Designing a minibinder against coenzyme PQQ synthesis protein D

The target is coenzyme PQQ synthesis protein D from Pseudomonadota.

Target sequence: MPSRVARRTRRVTAHHRRTQKGRHAMMPMPADAGPSARPRLSQLFRLHWEPGERVYVLRYPQGMVKLNPSAGEILSRCDGTRELDEIIDELEALFGASGLAPDVYRFIDHARQRGWLD

Starting binder sequence: MVEVEVEFEGDSLRAVIRDGRESATVYINSAGFFAQEASENPRLARELDEAIRIYREYIRRRRRRRR

In silico complex, binder last:
């Protein structure tokens, strides 16, 4: 009875075509940017800030997703009015950081795979 | 029986845990974006916590080698 069975499925989900790791400047849209360049949270989900625990919570009928503040700030901007580059610019300004684009793209890709976004 | 799939890409981890028709994920990347699906299935919850522990140890070892 393995309590932990790690199947090493190399290269299955990590082999998105990546054009480049760049500066914080605008990146070209990748060919697999998905069906929406303006990500929008699915109406099945509600995003809430929990002040006492200082986390975001994404709720849906069967459960919830616990998000740290940074991840929640991404999803709070996914309202269908912002392109991904705009979201990245806002986050870089908010955190005083640069070079967030690859991490934001990968997070959004994960969110799409889980059905959190339209 | 619980199935666990863990992927590392650079400083990012994605773990998908399945128990029959139930599943849950945790995602962590190098920018510190963290998302953990909650589960009332104790086997899924336990594996999610373990994946987080493994990731934190991995990053901690990498930080000790920075200059």
């Amino acid at each position: 009875m393995p309590s932990r069975v790690a199947r090493r499925t190399r290269r299955v989900t990590a082999h998105h075509r990546r054009t480049q790791k760049g500066r914080h400047a605008m990146m070209p849209m990748p060919a697999d940017a998905g069906p929406s360049a303006r990500p929008r949270l699915s109406q099945l989900f509600r995003l809430h800030w929990e002040p006492g625990e200082r986390v975001y919570v994404l709720r849906y009928p069967q459960g919830m997703v616990k998000l740290n503040p940074s991840a929640g700030e991404i999803l709070s901007r996914c309202d269908g009015t912002r392109e991904l580059d705009e979201i990245i610019d806002e986050l870089e300004a908010l955190f005083g950081a640069s070079g967030l684009a690859p991490d934001v793209y990968r997070f959004i890709d994960h969110a799409r795979q889980r059905g959190w976004l339209d | 029986m619980v199935e666990v799939e863990v992927e590392f890409e650079g400083d990012s981890l994605r773990a998908v845990i399945r128990d029959g028709r139930e599943s849950a994920t945790v995602y962590i990347n190098s920018a510190g974006f963290f998302a953990q699906e909650a589960s009332e299935n104790p086997r899924l919850a336990r594996e999610l916590d373990e994946a987080i522990r493994i990731y934190r140890e991995y990053i901690r070892r990498r930080r000790r080698r920075r200059r």

All structures and binding outcomes here are computed predictions, not laboratory measurements.

Design 1. Four swaps are made in the starting binder: N29G, A38P, E47Y and R53E. Asn29 hydrogen-bonds to the backbone of the target's Asp103, Ala38 pairs backbone to backbone with the target's Met64, and the helix residues Glu47 and Arg53 make no steady contact. The design ranks far worse, with no reliable binding pose. Proline lacks a backbone NH and could disrupt the pairing with Met64, though the other swaps may share the blame.

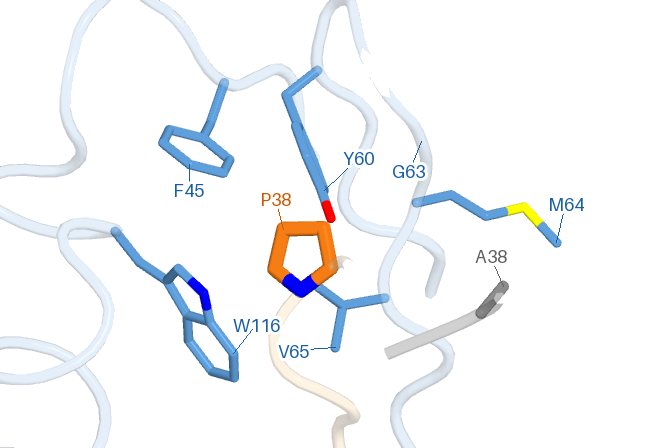
A38P overlaid on the earlier pose near target Met64 and Val65, with the old side chain gray, the new one orange and target residues blue. The close-ups each come from a single predicted structure, whose polar contacts are dashed; only those that persist from model to model count as bonds in the text.

Design 2. E37N changes a binder glutamate that rests against the target's Val65 and forms a salt bridge with its Arg114. This ranks far worse than the start, and the binder cannot be placed with confidence. Asparagine is shorter and neutral, so the loss of reach, charge or both probably removes an important anchor.

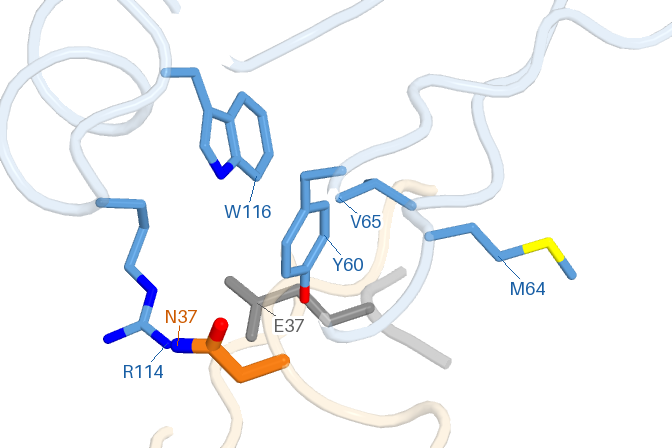
E37N overlaid on the earlier pose, with target Val65, Arg114 and Trp116.

Design 3. The swap is Q36W, at a binder strand residue whose backbone hydrogen-bonds to that of the target's Lys66. The result ranks worse. Tryptophan keeps the bond and leans on Lys66, and binder Ala35 gains contact with target Leu67. But the pose shifts, costing Asn29 its bond to the Asp103 backbone and Glu37 its contact with Val65. The large ring seems to gain local packing at the expense of the wider fit.

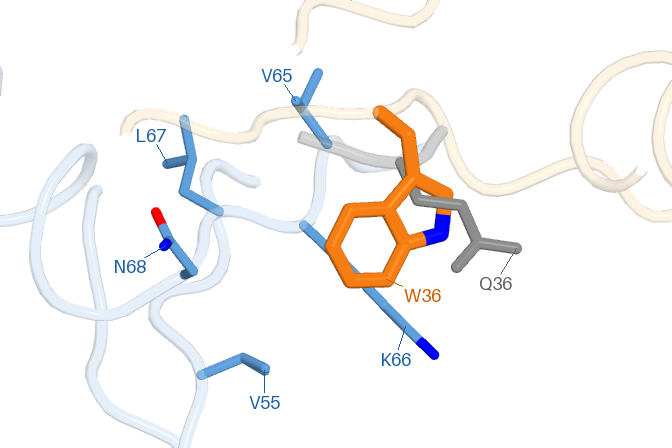
Q36W with target Val65, Lys66 and Leu67.

Design 4. N29Q and F34M are tried together. Binder Asn29 sits against the target's Asp103, while Phe34 touches the target's Asn68 and hydrogen-bonds to it through the backbone. The pair ranks worse than the start. Both new residues retain these contacts, and Gln29 adds a hydrogen bond to Asp103, yet the binder moves and its Tyr27 leaves the target's Arg106. That movement may outweigh the new bond, but neither swap can be singled out.

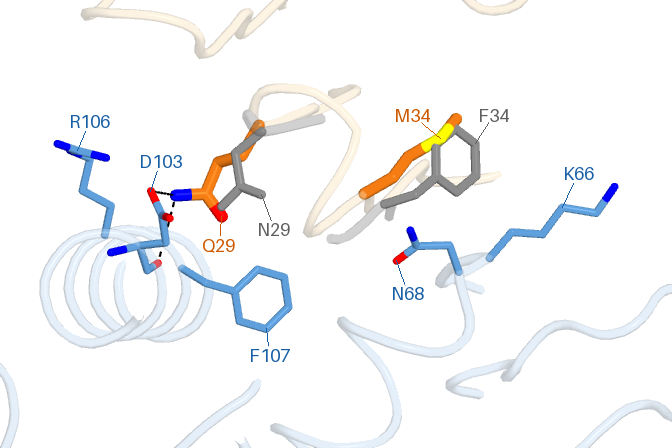
F34M and N29Q with target Asn68, Asp103 and Arg106.

Design 5. A38M lengthens the binder loop residue that touches the target's Met64 and pairs with its backbone. It ranks better and becomes the current lead. Met38 preserves the pairing and now lies against Lys66 as well. Its flexible, nonpolar side chain plausibly covers the greasy parts of both neighbors, enough to offset a new close approach between two positive charges, binder Arg14 and target Arg114.

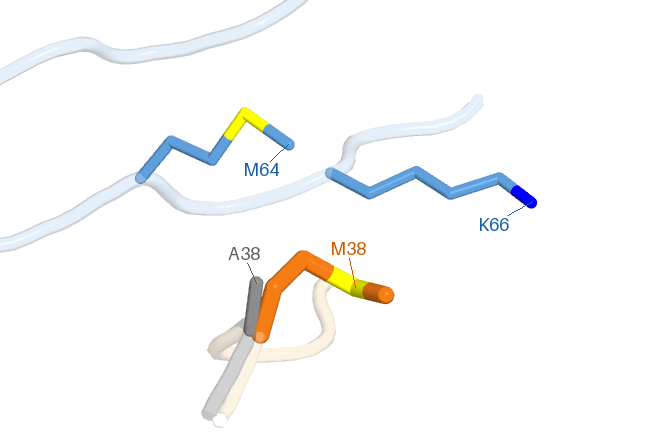
A38M with target Met64 and Lys66.

Design 6. The current lead receives T25D and G32E. Thr25 lies against the target's Arg114, and the backbone of Gly32 hydrogen-bonds to the target's Asn68. The ranking is far worse. Asp25 forms a salt bridge with Arg114, Glu32 keeps the backbone bond and binder Ser30 bonds to Asp103, but the pose shifts and binder Arg14 loses hold of target His110. Asp25 might compete with Glu37 for Arg114, or position 32 might need glycine's flexibility.

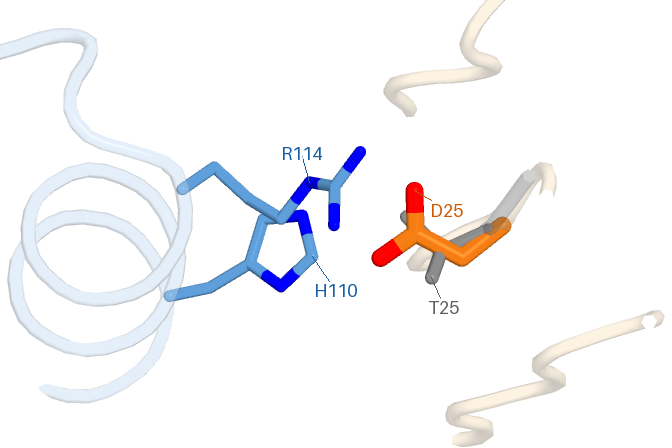
T25D with target His110 and Arg114, the old binder overlaid on the new pose.

Design 7. F33A trims a binder ring that nestles among the target's Ser70, Ala71, Ile74, Asp103, Val104 and Phe107. The design ranks far worse, and no dependable complex emerges. A methyl group cannot fill this largely hydrophobic pocket, which suggests that burying the ring is central to predicted binding.

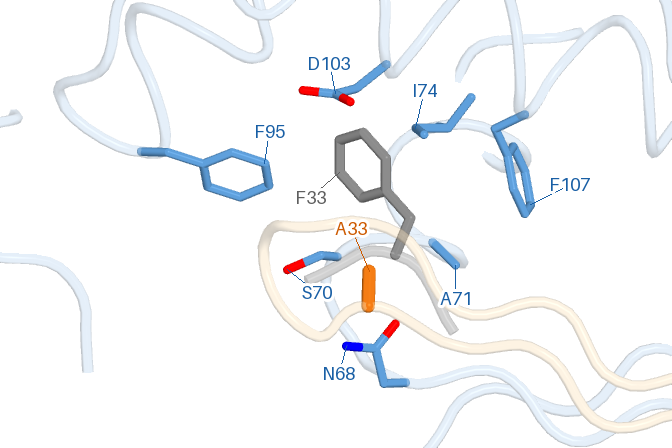
F33A overlaid on the earlier pose, with target Ala71, Ile74 and Phe107.

Design 8. This design combines T25A, Q36F, M38A and I59R. Thr25 touches the target's Arg114, Gln36 pairs with its Lys66, Met38 covers its Met64 and Lys66, and Ile59 has no steady partner. Against the current lead it ranks far worse, with the binder's placement uncertain. It undoes the gain at position 38 and again puts an aromatic ring at 36. Both may hurt, though the individual effects cannot be separated.

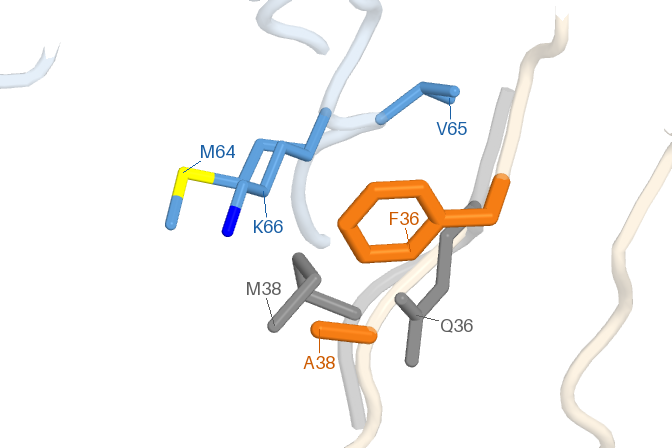
Q36F and M38A overlaid on the earlier pose, with target Met64, Val65 and Lys66.

Design 9. The swaps are M1S, E9D, L13M and Y27F. Met1 and Leu13 make no steady target contact, Glu9 only grazes the target's Arg106, and Tyr27 lies against its Arg106, Phe107 and His110. The combination ranks better, and all four swaps pass into the current lead. Asp9 forms a salt bridge with Arg106, while Phe27 keeps the same neighbors without the hydroxyl. Elsewhere, binder Asn29 gains a hydrogen bond to Asp103 and Phe33 loses touch with Phe107. The salt bridge is an appealing explanation, but it is not tested alone.

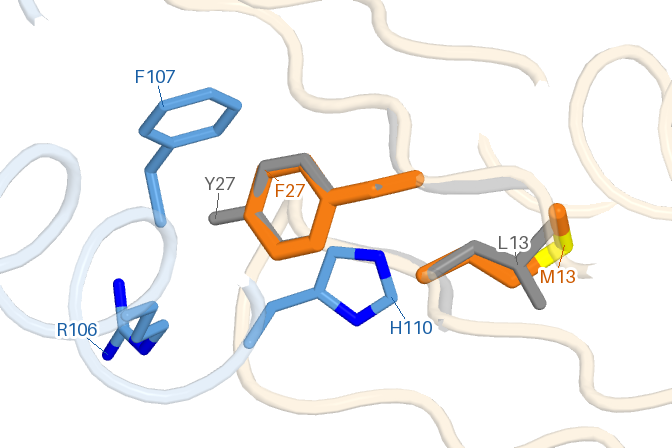
Y27F and L13M with target Arg106, Phe107 and His110, the old binder overlaid on the new pose.

Design 10. E22D shortens a binder strand residue that has no steady target contact. The ranking is about the same, and the swap is not kept. Asp22 also stays clear of the target, so conserving the charge here probably changes little, although binder Glu37 slips off Val65.

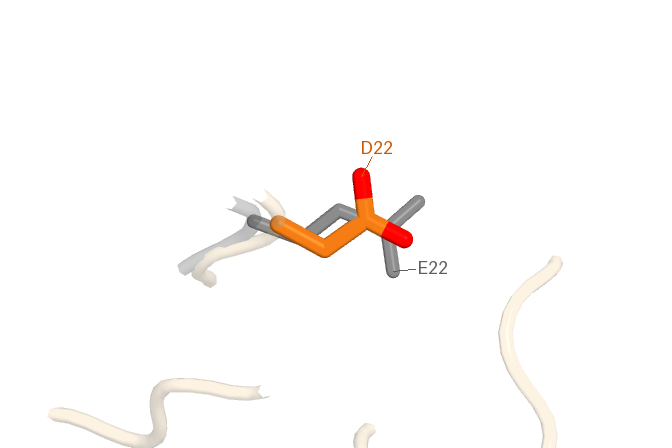
E22D, with no target residue near enough to draw.

Design 11. E37D shortens the binder glutamate that now touches the target's Val65 and Trp116 and forms the salt bridge with Arg114. It ranks far worse, leaving no trustworthy pose. Aspartate keeps the charge, so charge alone is not enough. Together with E37N, this suggests that glutamate's extra methylene is needed to lie along the nonpolar residues and still reach the arginine.

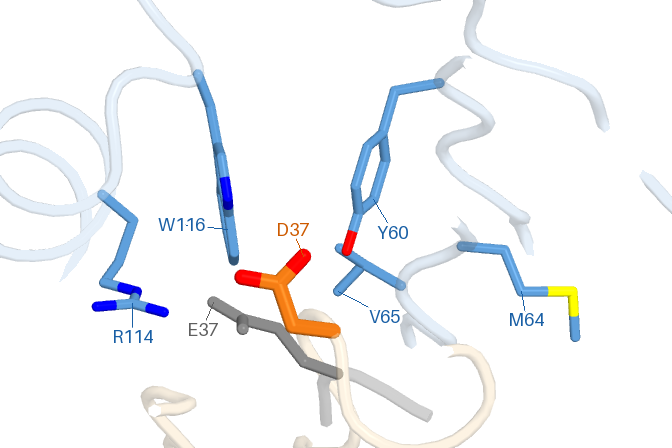
E37D overlaid on the earlier pose, with target Val65, Arg114 and Trp116.

Design 12. V6A, G10I, F27Y and E37A are applied together. Val6 pairs with the backbone of the target's Thr13, Gly10 is a loop residue without steady contact, Phe27 meets the target's Arg106, Phe107 and His110, and Glu37 holds its Arg114. The outcome ranks far worse, with no clear docking arrangement. Since both single swaps at position 37 cost as heavily, losing the glutamate could suffice, whatever the others contribute.

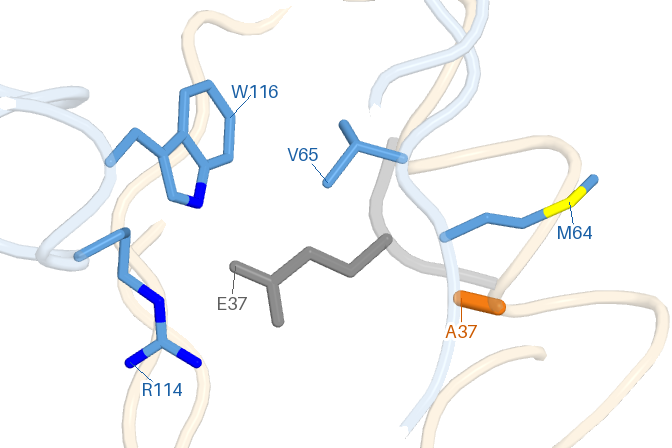
E37A overlaid on the earlier pose, with target Val65, Arg114 and Trp116.

Design 13. Here the binder takes F8H, N29D, A31K and E47Q. Phe8 touches the target's Ala14, Asn29 and Ala31 both contact its Asp103, and Glu47 forms a salt bridge with its Arg10. The design ranks about level with the current lead, which stays. The pose shifts, and His8 and Gln47 make no steady contact. Asp29 puts a negative charge beside Asp103, while Lys31 forms a salt bridge with that residue and bonds to the backbone of target Gly99. Repulsion and attraction may roughly cancel.

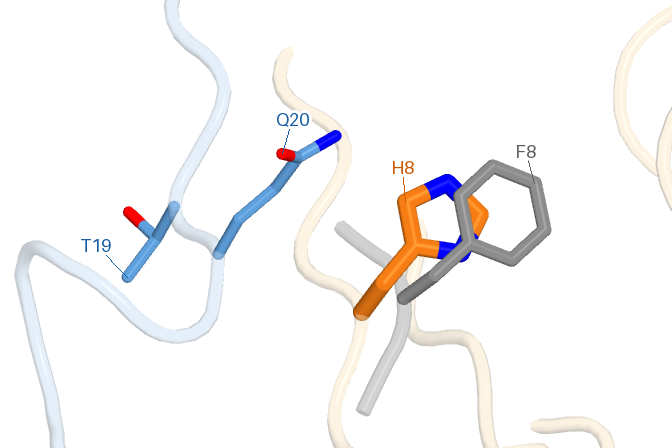
F8H with target Thr19 and Gln20, the old binder overlaid on the new pose.

Design 14. N29F and E47D replace the binder's hydrogen-bonding partner for target Asp103 and its salt-bridge partner for target Arg10. This pair ranks far worse, and the prediction settles on no convincing pose. The previous design gives up the Arg10 bridge without net cost, so suspicion falls on Phe29, a bulky ring that cannot hydrogen-bond to the neighboring carboxylate.

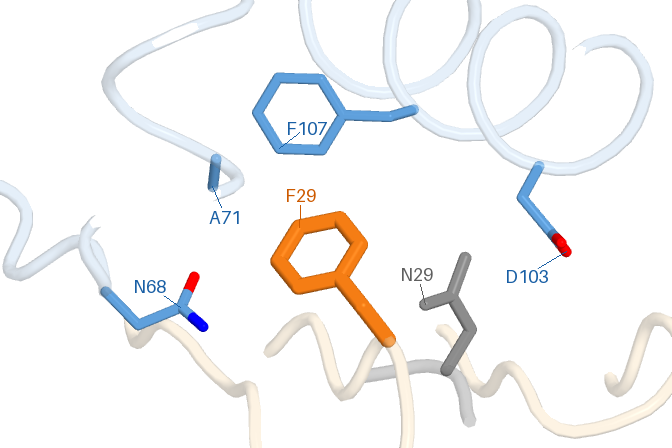
N29F overlaid on the earlier pose, with target Asn68, Asp103 and Phe107.

Design 15. V6Y, E7Y, A31Y and A35K all introduce larger side chains. Val6 pairs with the target's Thr13, Glu7 brushes its Thr13 and His15, Ala31 touches its Asp103, and Ala35 sits against its Leu67 and Trp116. The set ranks far worse and yields no credible complex. Lys35 is a plausible culprit, since it brings a long, charged side chain to a nonpolar spot, but the tyrosines could also crowd the interface.

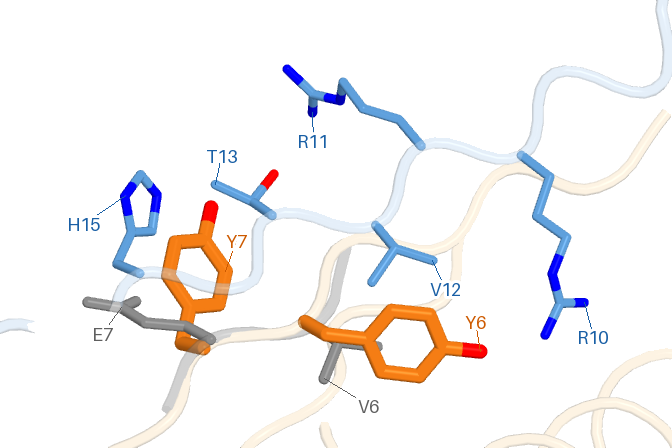
V6Y and E7Y overlaid on the earlier pose, with target Arg11, Thr13 and His15.

Design 16. The binder receives V4T, E47Y, E50Q and Y58F. Val4 touches the target's Arg10 and pairs with the backbone of its Arg11, Glu47 also engages Arg10, and Glu50 and Tyr58 have no steady partners. The ranking is essentially unchanged, so the current lead stands. The pose shifts, and none of the new residues holds a steady contact. These links to the target's N-terminal stretch therefore appear dispensable.

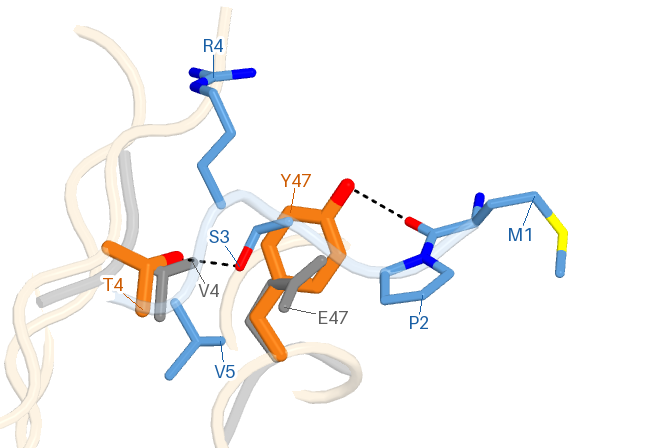
V4T and E47Y with target residues Met1 to Val5, the old binder overlaid on the new pose.

Design 17. V6I is paired with S30G. Val6 hydrogen-bonds through its backbone to the target's Thr13, and the loop residue Ser30 has no steady contact in the current lead. The design ranks better, and both swaps are kept. Ile6 only skims Thr13, and Gly30 only skims Asp103, so their own contacts do not explain the gain. However, binder Phe33 regains contact with Phe107, and Asn29 moves its hydrogen bond to the Asp103 backbone. Glycine may let the loop seat Phe33 more fully, though the two swaps are not separated.

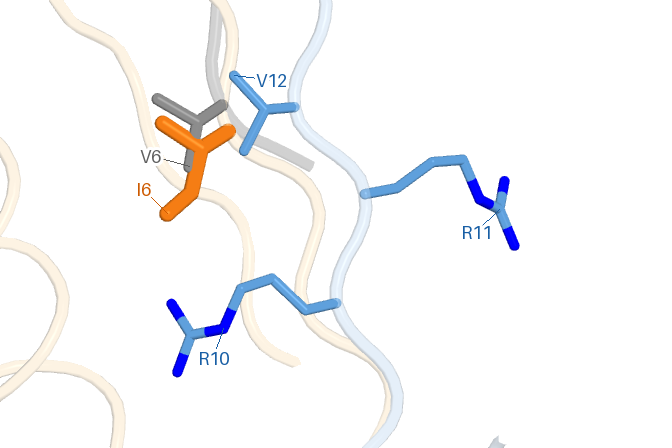
V6I with target Arg10, Arg11 and Val12.

Design 17 is the best overall. It carries M1S, V6I, E9D, L13M, Y27F, S30G and A38M, ranks far better than the start, and has a confidently predicted interface.

Final binder sequence: SVEVEIEFDGDSMRAVIRDGRESATVFINGAGFFAQEMSENPRLARELDEAIRIYREYIRRRRRRRR

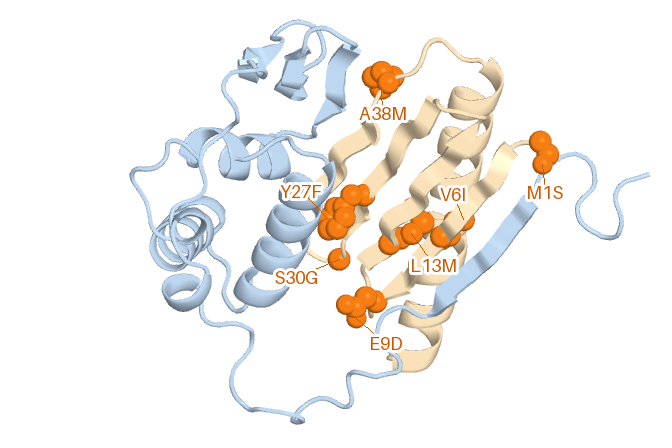
The final complex, with the target pale blue, the binder pale orange and side chains that differ from the start as orange spheres.

For this target, the predictions favor a binder strand and adjoining loop whose backbone, at positions 34, 36 and 38, pairs with the target's Asn68, Lys66 and Met64. Two binder side chains stand out: Phe33, filling the pocket around Ala71, Ile74, Val104 and Phe107, and Glu37, reaching past Val65 and Trp116 to Arg114. Methionine at 38 improves on alanine, apparently by covering Met64 and Lys66.

With less certainty, because these positions change only alongside others, the predictions favor aspartate at binder position 9 for target Arg106, an aromatic ring at 27 against Phe107 and His110, a small polar residue at 29 beside Asp103, glycines at 30 and 32, and alanine at 35 against Leu67 and Trp116. Contacts with the target's N-terminal stretch seem to matter less.

The clearest things to avoid are stripping the ring from Phe33, shortening Glu37 even with its charge intact, and placing tryptophan at 36. Proline at 38, phenylalanine at 29 and lysine at 35 are also suspect. An added hydrogen bond or salt bridge is no guarantee of stronger predicted binding, especially when the binder shifts and gives up contacts elsewhere.